Minibinder mutations against the copper chaperone PCu(A)C

The target was PCu(A)C, a copper chaperone from Rhodobacterales, or possibly one domain of it.

Target sequence: MSFTYKMLATVTAVTLATAAWAQDSITVEDAYARSSGKSAKAGAAFMMIQNLGETDDRLIAAESDVAARVELHTHQVDDNGVAKMLHVEEGFVIPAGETHMLKRGGDHVMFMGISAPFEQGATVPVTLVFEKAGEIVVDIPVDLERKGDHGSHNH

Starting binder: SVEEAFREFERVFRRFERFVRRFERRSRSPGLLRLVREKFRKFRRYEASGQSEREYRAAILMMQMLRATLD

Predicted structure:
């Protein structure tokens, strides 16, 4: 009697774990948000996006009620060596098995027309829209004390 | 009003200049502050510029976006 129940419980646990992993292809980690001072109308969010799936995906949009517009942006160096901010209309490819970084000085989520400056310890809810994985809601903490580990000189 | 937008631009631009100076030192990009001052030359003189309220607010937003992502 006892051996039969132990084997059934073991198989069930393995089966559920396998099914859960097969469904979780995109994870978002180490997210944080900031804005540029106490009268700011702009903010940004940064994060790591991991694709554990077998096919490429693409972050195609971000949405949030905290701003009038939310866009996917990057930086590009112009002819004078000045970093320019560009709207990336095609979104960001997240290759299968890889982690794509949204970081200061690189690819990022841009909030335009925020209703109030982001305050340390607050949370910014963002819906990330992926081409294949669909919508993922992330509650992004505001961290105004996060240093740019690469000093924002990585262009 | 255009005048209110100009005064806000002046406050934001002074903060932006301090950021550009820090960024210039950090990135070893000499002359960056001079280029920034030249790009905003017409905005910095209210009566001579002819800029609209919308143009001032767009410049303010751009500077705030750059600071949020690069500072």
């Amino acid at each position: 009697m006892s051996f039969t129940y132990k084997m059934l419980a073991t198989v069930t646990a393995v089966t559920l774990a396998t099914a859960a992993w097969a469904q979780d292809s995109i994870t978002v980690e180490d997210a944080y948000a900031r804005s540029s001072g106490k009268s700011a109308k702009a903010g940004a969010a940064f994060m790591m996006i991991q694709n554990l799936g077998e096919t490429d995906d693409r972050l195609i949009a971000a949405e949030s009620d905290v701003a009038a517009r939310v866009e996917l942006h990057t930086h590009q160096v112009d002819d004078n060596g000045v970093a320019k901010m560009l709207h990336v209309e095609e979104g960001f490819v997240i290759p299968a098995g890889e982690t794509h970084m949204l970081k200061r000085g690189g690819d990022h989520v841009m909030f335009m027309g925020i209703s109030a400056p982001f305050e340390q310890g607050a949370t910014v809810p963002v819906t990330l829209v992926f081409e294949k994985a669909g919508e993922i809601v992330v509650d992004i903490p505001v961290d105004l004390e996060r240093k740019g580990d690469h000093g924002s000189h990585n262009h | 009003s255009v005048e209110e937008a100009f005064r806000e631009f002046e406050r934001v631009f002074r903060r932006f200049e301090r950021f550009v100076r820090r960024f210039e030192r950090r990135s070893r990009s000499p002359g960056l502050l001079r280029l920034v001052r030249e790009k905003f030359r017409k905005f910095r003189r209210y009566e001579a510029s002819g800029q609209s309220e919308r143009e001032y607010r767009a410049a303010i937003l751009m500077m705030q976006m750059l600071r949020a992502t690069l500072d």

The site spanned strands and loops, where the target offered a nonpolar patch (A42, M85, M110, M112) alongside polar residues such as R34, S36 and H75. The 71-residue helical binder initially engaged it mostly through helix 3. All structures and binding outcomes here were computed, and none was measured in an assay. Each step mutated the best design so far, called the reference.

Step 1. F23→T and R26→L changed binder helix 1, where neither residue had steady target contact. The variant's predicted grip was far looser than before, and no reliable complex emerged. Direct contacts did not explain the loss.

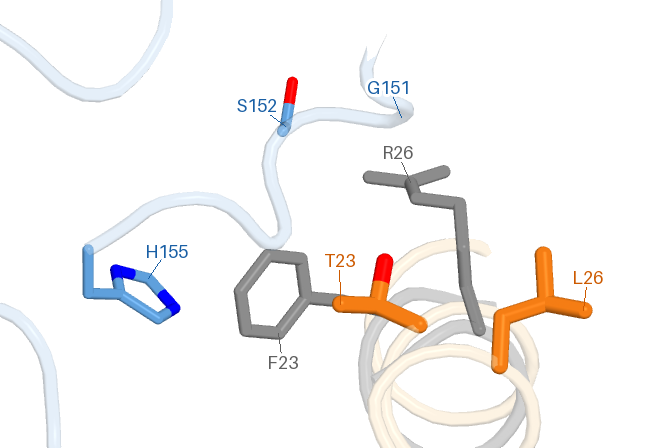
F23→T and R26→L overlaid on the earlier pose, with old side chains gray, new ones orange, and target G151, S152 and H155 blue. Throughout, dashed lines are the polar contacts of just the one model drawn; the text counts only contacts that most of the models share.

Step 2. M65→G and L70→F altered helix 3, where M65 lay against target A42, M85, M110 and M112, and L70 against target H75. The short version: likely much worse binding, with no dependable placement. Glycine may have emptied the nonpolar contact and weakened the helix, though neither mutation was isolated.

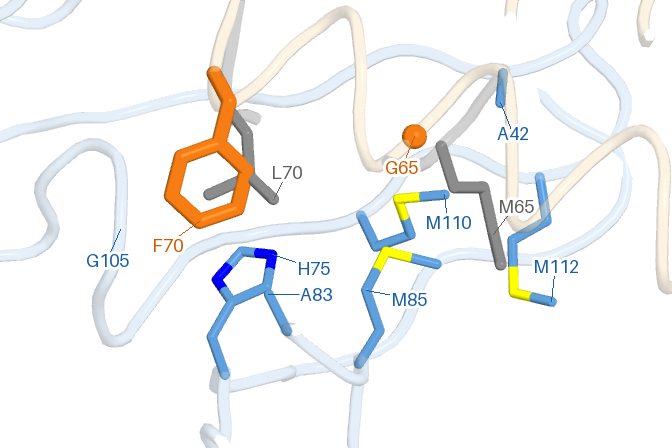
M65→G and L70→F near target A42, H75, M85, M110 and M112.

Step 3. L61→A shortened a helix 3 residue that touched target K41 and A42. The outcome was a large predicted loss of binding. The binder could not be placed confidently, suggesting that a methyl group was too small to replace leucine's packing.

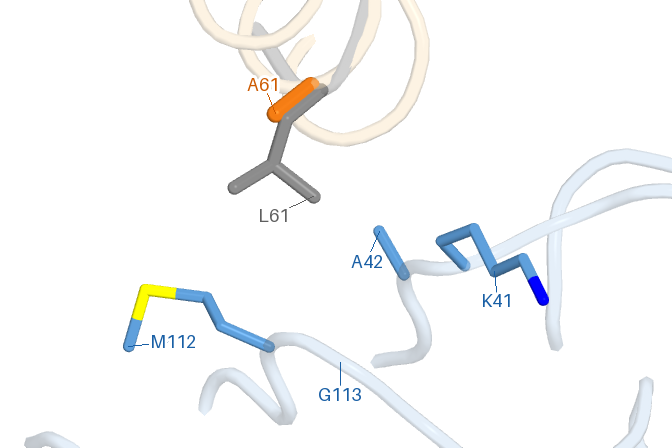
L61→A overlaid on the earlier pose, near target K41, A42 and M112.

Step 4. S27→Y changed a loop residue without steady contact, and L61→Q replaced the leucine beside target K41 and A42. The modelled grip was far looser, with no convincing bound arrangement. A polar amide may have suited position 61 poorly, but the tyrosine could also have contributed.

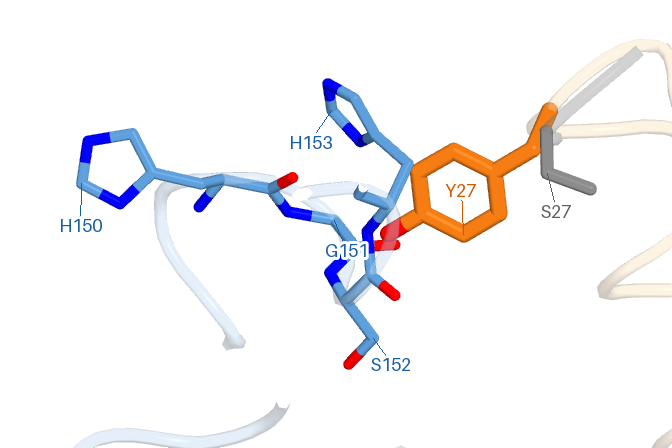
S27→Y overlaid on the earlier pose, near target H150, G151, S152 and H153.

Step 5. R67→Q and A68→E fell late in helix 3. Both original backbones hydrogen-bonded to target R34, while R67 also bonded to the target's S36 backbone and A68 touched its G43. In short: likely much worse binding. No reliable pose remained, perhaps because glutamate crowded the close approach to G43 or glutamine lacked arginine's reach.

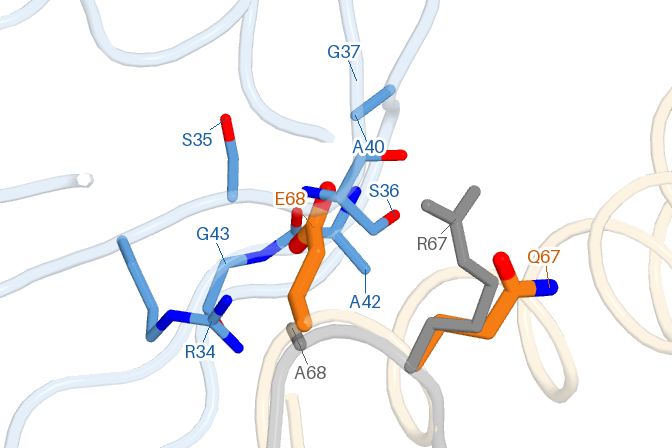
R67→Q and A68→E overlaid on the earlier pose, near target R34, S36 and G43.

Step 6. Q64→S and T69→Q changed helix 3. Q64 had hydrogen-bonded to target S36 and K41 and touched A40; T69 had bonded to target H75 and G105 and touched M85 and H108. The outcome was a large computed loss of binding, leaving placement uncertain. Serine may have been too short, or glutamine too long.

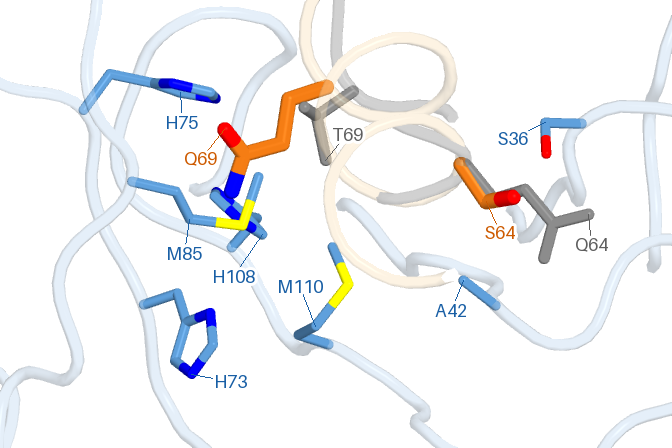
Q64→S and T69→Q overlaid on the earlier pose, near target S36, H75, M85 and H108.

Step 7. G31→A added a methyl group in helix 2, where glycine had no steady contact. The predicted grip was far tighter, and the variant replaced the starting design as the reference. A31 met target V77, binder L32 and L35 reached target H75 and A83 respectively, and binder R34 bonded to the target's G81 backbone. Some helix 3 packing lapsed. Alanine probably steadied helix 2 and helped seat it against these strand residues.

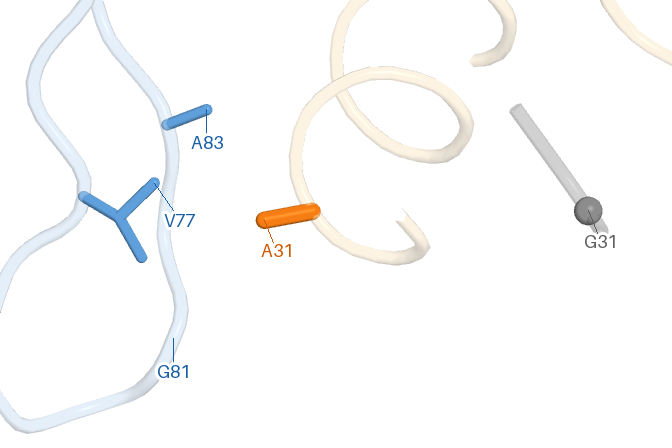
G31→A near target V77, G81 and A83, with the old binder overlaid on the new pose.

Step 8. L61→I changed the helix 3 leucine, which now rested on target M112. The short version: likely worse binding. I61 touched target K41 instead. Branching nearer the backbone may have kept it from the methionine, suggesting that shape mattered as well as hydrophobicity.

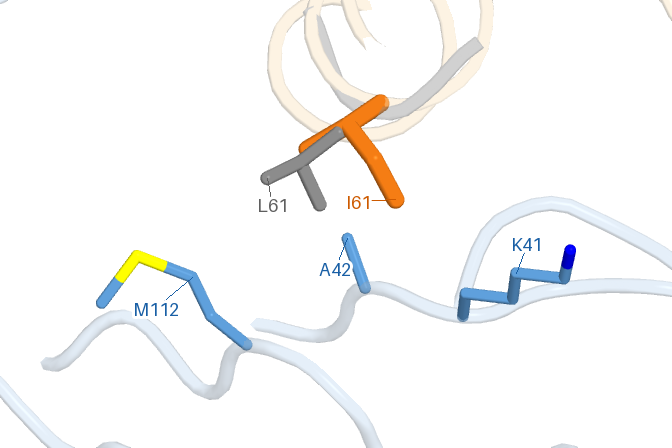
L61→I near target K41, A42 and M112.

Step 9. Q64→H and T69→V changed helix 3, where Q64 contacted target S36, A40 and K41, and T69 contacted target H75, G105 and H108. The outcome was a predicted gain in binding, and both mutations entered the reference. H64 hydrogen-bonded to target S36 and lay along A40, K41 and A42. V69 nestled among target F46, M85, H108 and M110, its backbone bonding to R104. Binder A31 gained a backbone bond to target A83, although binder M65, L66 and L70 lost some packing. Swapping threonine's hydroxyl for a methyl plausibly suited the nonpolar surroundings, but neither mutation could be credited alone.

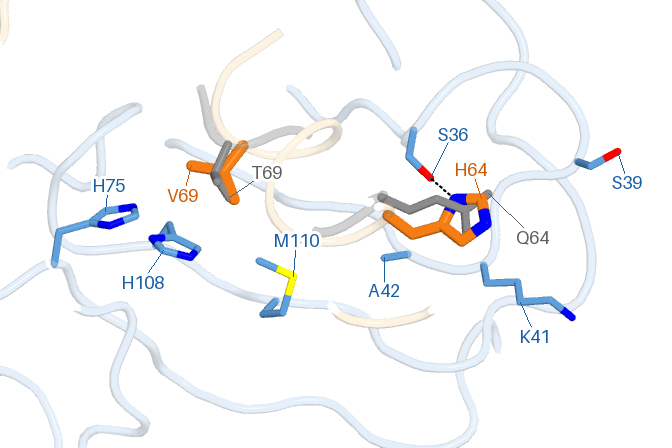
Q64→H and T69→V near target S36, K41, A42, H108 and M110.

Step 10. R15→I replaced a helix 1 residue that grazed target K38, and L32→H a helix 2 residue resting on target H75 and A83. The predicted grip was about as tight as before, and the reference stayed. I15 made no steady contact. H32 kept leucine's partners and bonded to the target's G105 backbone, while binder V69 lost target M85. Gains and losses may have cancelled.

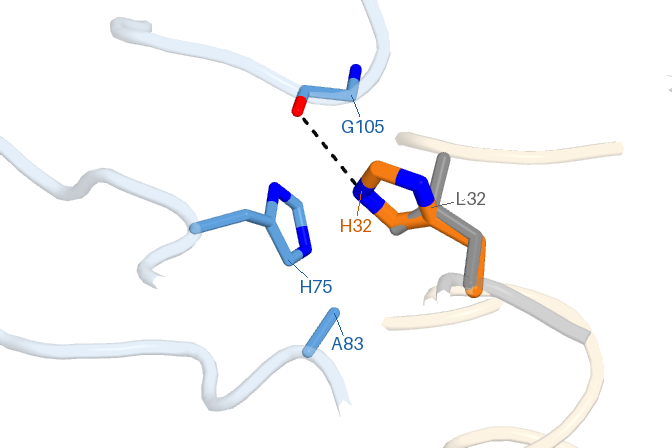
L32→H near target H75, A83 and G105.

Step 11. Binder R34→N came with H64→R. In helix 2, R34 had bonded to the target's G81 backbone and touched V82; in helix 3, H64 had engaged target S36 and A40 through A42. In short: likely much worse binding. N34 had no steady partner, and R64 kept only target K41. The salt bridge from binder E8 to K41 vanished, as did the backbone bond from binder A31 to target A83. Asparagine may have fallen short, or arginine's charge may have been unwelcome beside lysine.

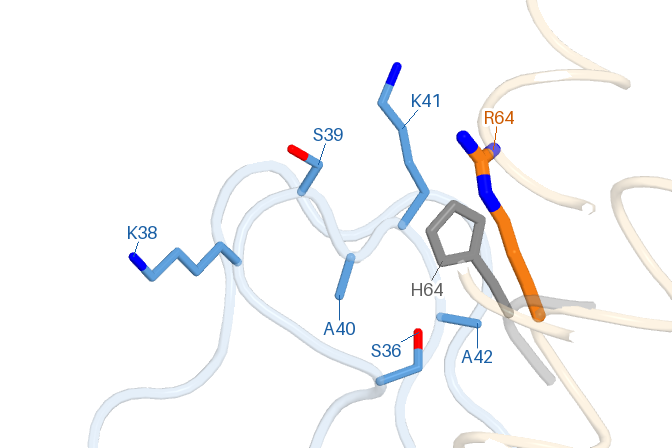
H64→R near target S36, A40, K41 and A42.

Step 12. R28→G removed a binder loop side chain that had no steady target contact. The outcome was a large predicted loss of binding, with no trustworthy pose. Contacts offered no explanation, though a more flexible loop might have unsettled helix 2.

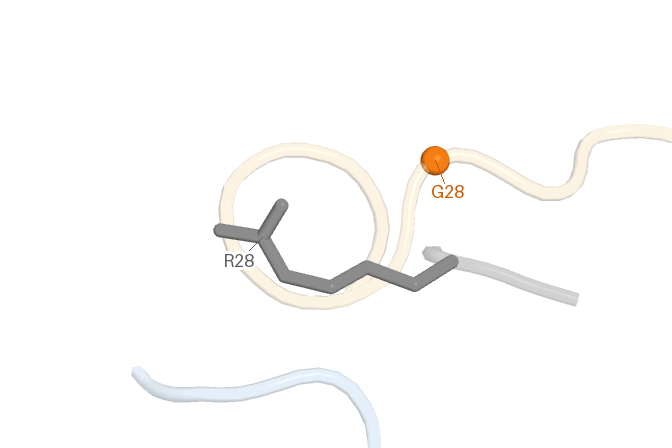
R28→G overlaid on the earlier pose, with no target residue close enough to draw.

Step 13. R26→E reversed a charge in helix 1, at a position lacking steady contact. The computed grip was far looser. E26 only brushed target H150. Binder E8 and I60 lost target K41, and binder M65 replaced V69 against target M85. The effect was probably indirect, through a shift in how the binder sat.

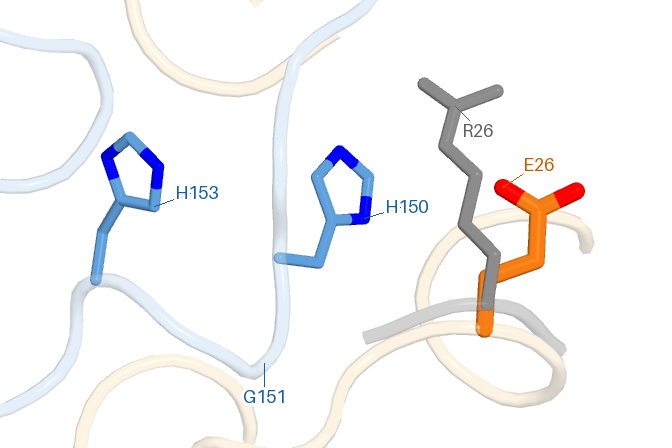
R26→E near target H150, G151 and H153.

Step 14. L32→F enlarged the helix 2 residue lying against target H75 and A83. The short version: likely much worse binding, without a credible complex. Since histidine had been accommodated, the larger, wholly nonpolar ring may have fitted poorly.

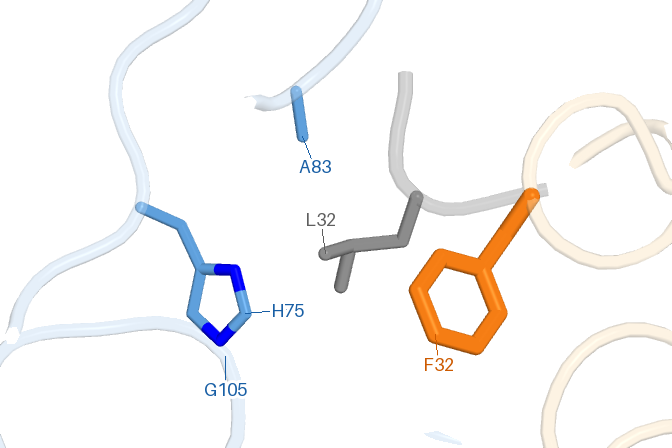
L32→F overlaid on the earlier pose, near target H75, A83 and G105.

Step 15. A31→Q and L32→K changed helix 2 neighbours that touched target V77 and H75 respectively and shared A83. The outcome was a predicted loss of binding. Q31 kept alanine's contacts and added target G81, while K32 left H75 and A83 to bond with the target's G105 backbone. Binder V69 lost target F46, and binder D71 lost target R34. The longer polar side chains apparently substituted poorly for compact nonpolar packing.

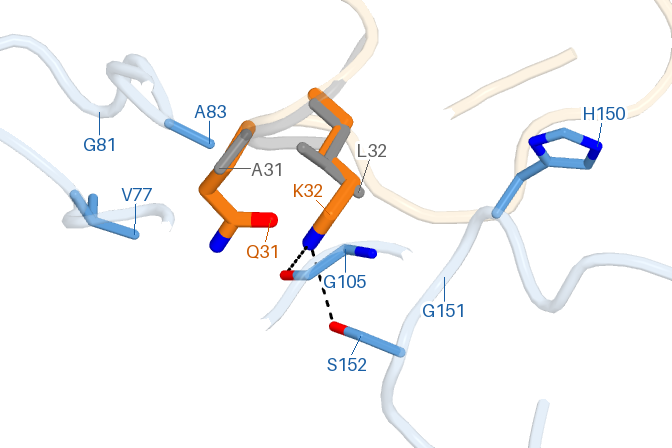
A31→Q and L32→K near target V77, G81, A83 and G105.

Step 16. M65→I changed the helix 3 residue seated on target A42, M110 and M112. The predicted grip was far looser, and no pose was reliable. Together with the glycine variant, this suggested that the patch favored methionine's long, flexible chain.

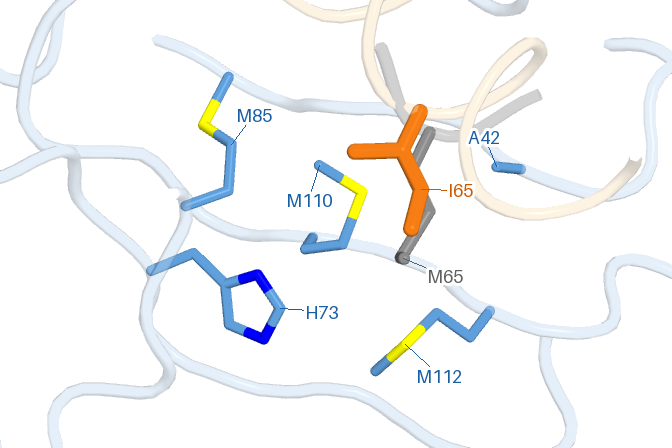
M65→I near target A42, M85, M110 and M112.

Step 17. F40→L trimmed a helix 2 residue without steady target contact. In short: likely no real change, and the reference stayed. L40 also remained off the interface, and presumably filled a similar hydrophobic role within the binder.

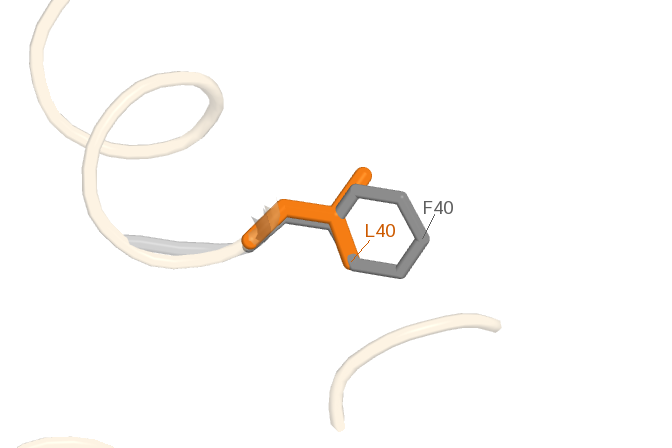
F40→L, with no target residue close enough to draw.

Step 18. A31→Q alone replaced the helix 2 alanine against target V77 and A83. The outcome was a modelled loss of binding. Q31 touched target V77 and G81 and kept the backbone bond to A83, but lost its packing there. Glutamine was probably too bulky for this close approach, and could have explained some of the loss in step 15.

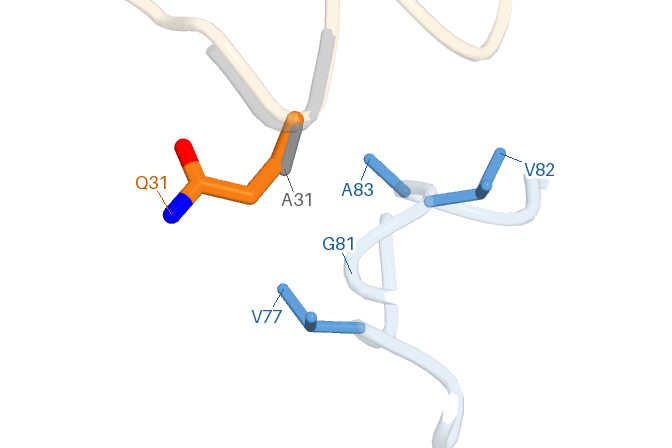
A31→Q near target V77, G81, V82 and A83.

The best design was the reference from step 9, carrying G31→A, Q64→H and T69→V. It was predicted to bind far better than the start, with a confidently modelled interface.

Final binder: SVEEAFREFERVFRRFERFVRRFERRSRSPALLRLVREKFRKFRRYEASGQSEREYRAAILMMHMLRAVLD

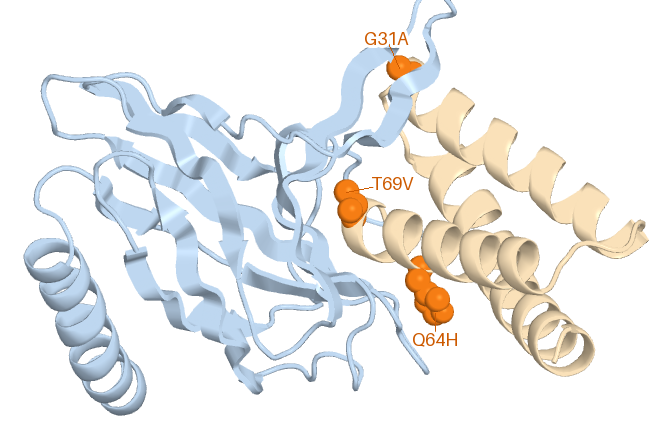
The final complex, with the target pale blue, the binder pale orange, and the side chains changed from the start as orange spheres.

The predictions favored a binder that engaged this target through helices 2 and 3 together. On helix 3, they favored leucine at 61, methionine at 65 and valine at 69 over the target's methionine-rich patch, the valine in combination with histidine at 64 beside target S36. Binder R67, a small A68 and D71 supplied backbone bonds to target R34, and E8 on helix 1 paired with target K41. On helix 2, they favored alanine at 31 against target V77 and A83, leucine or possibly histidine at 32, and retaining arginine at 34 within reach of target G81.

The predictions disfavored shrinking binder positions 61 and 65 or placing isoleucine there, as well as glycine or glutamine at 31 and phenylalanine at 32. They also argued against glutamate at 26 and glycine at 28, so a residue without steady target contact was not necessarily free to change.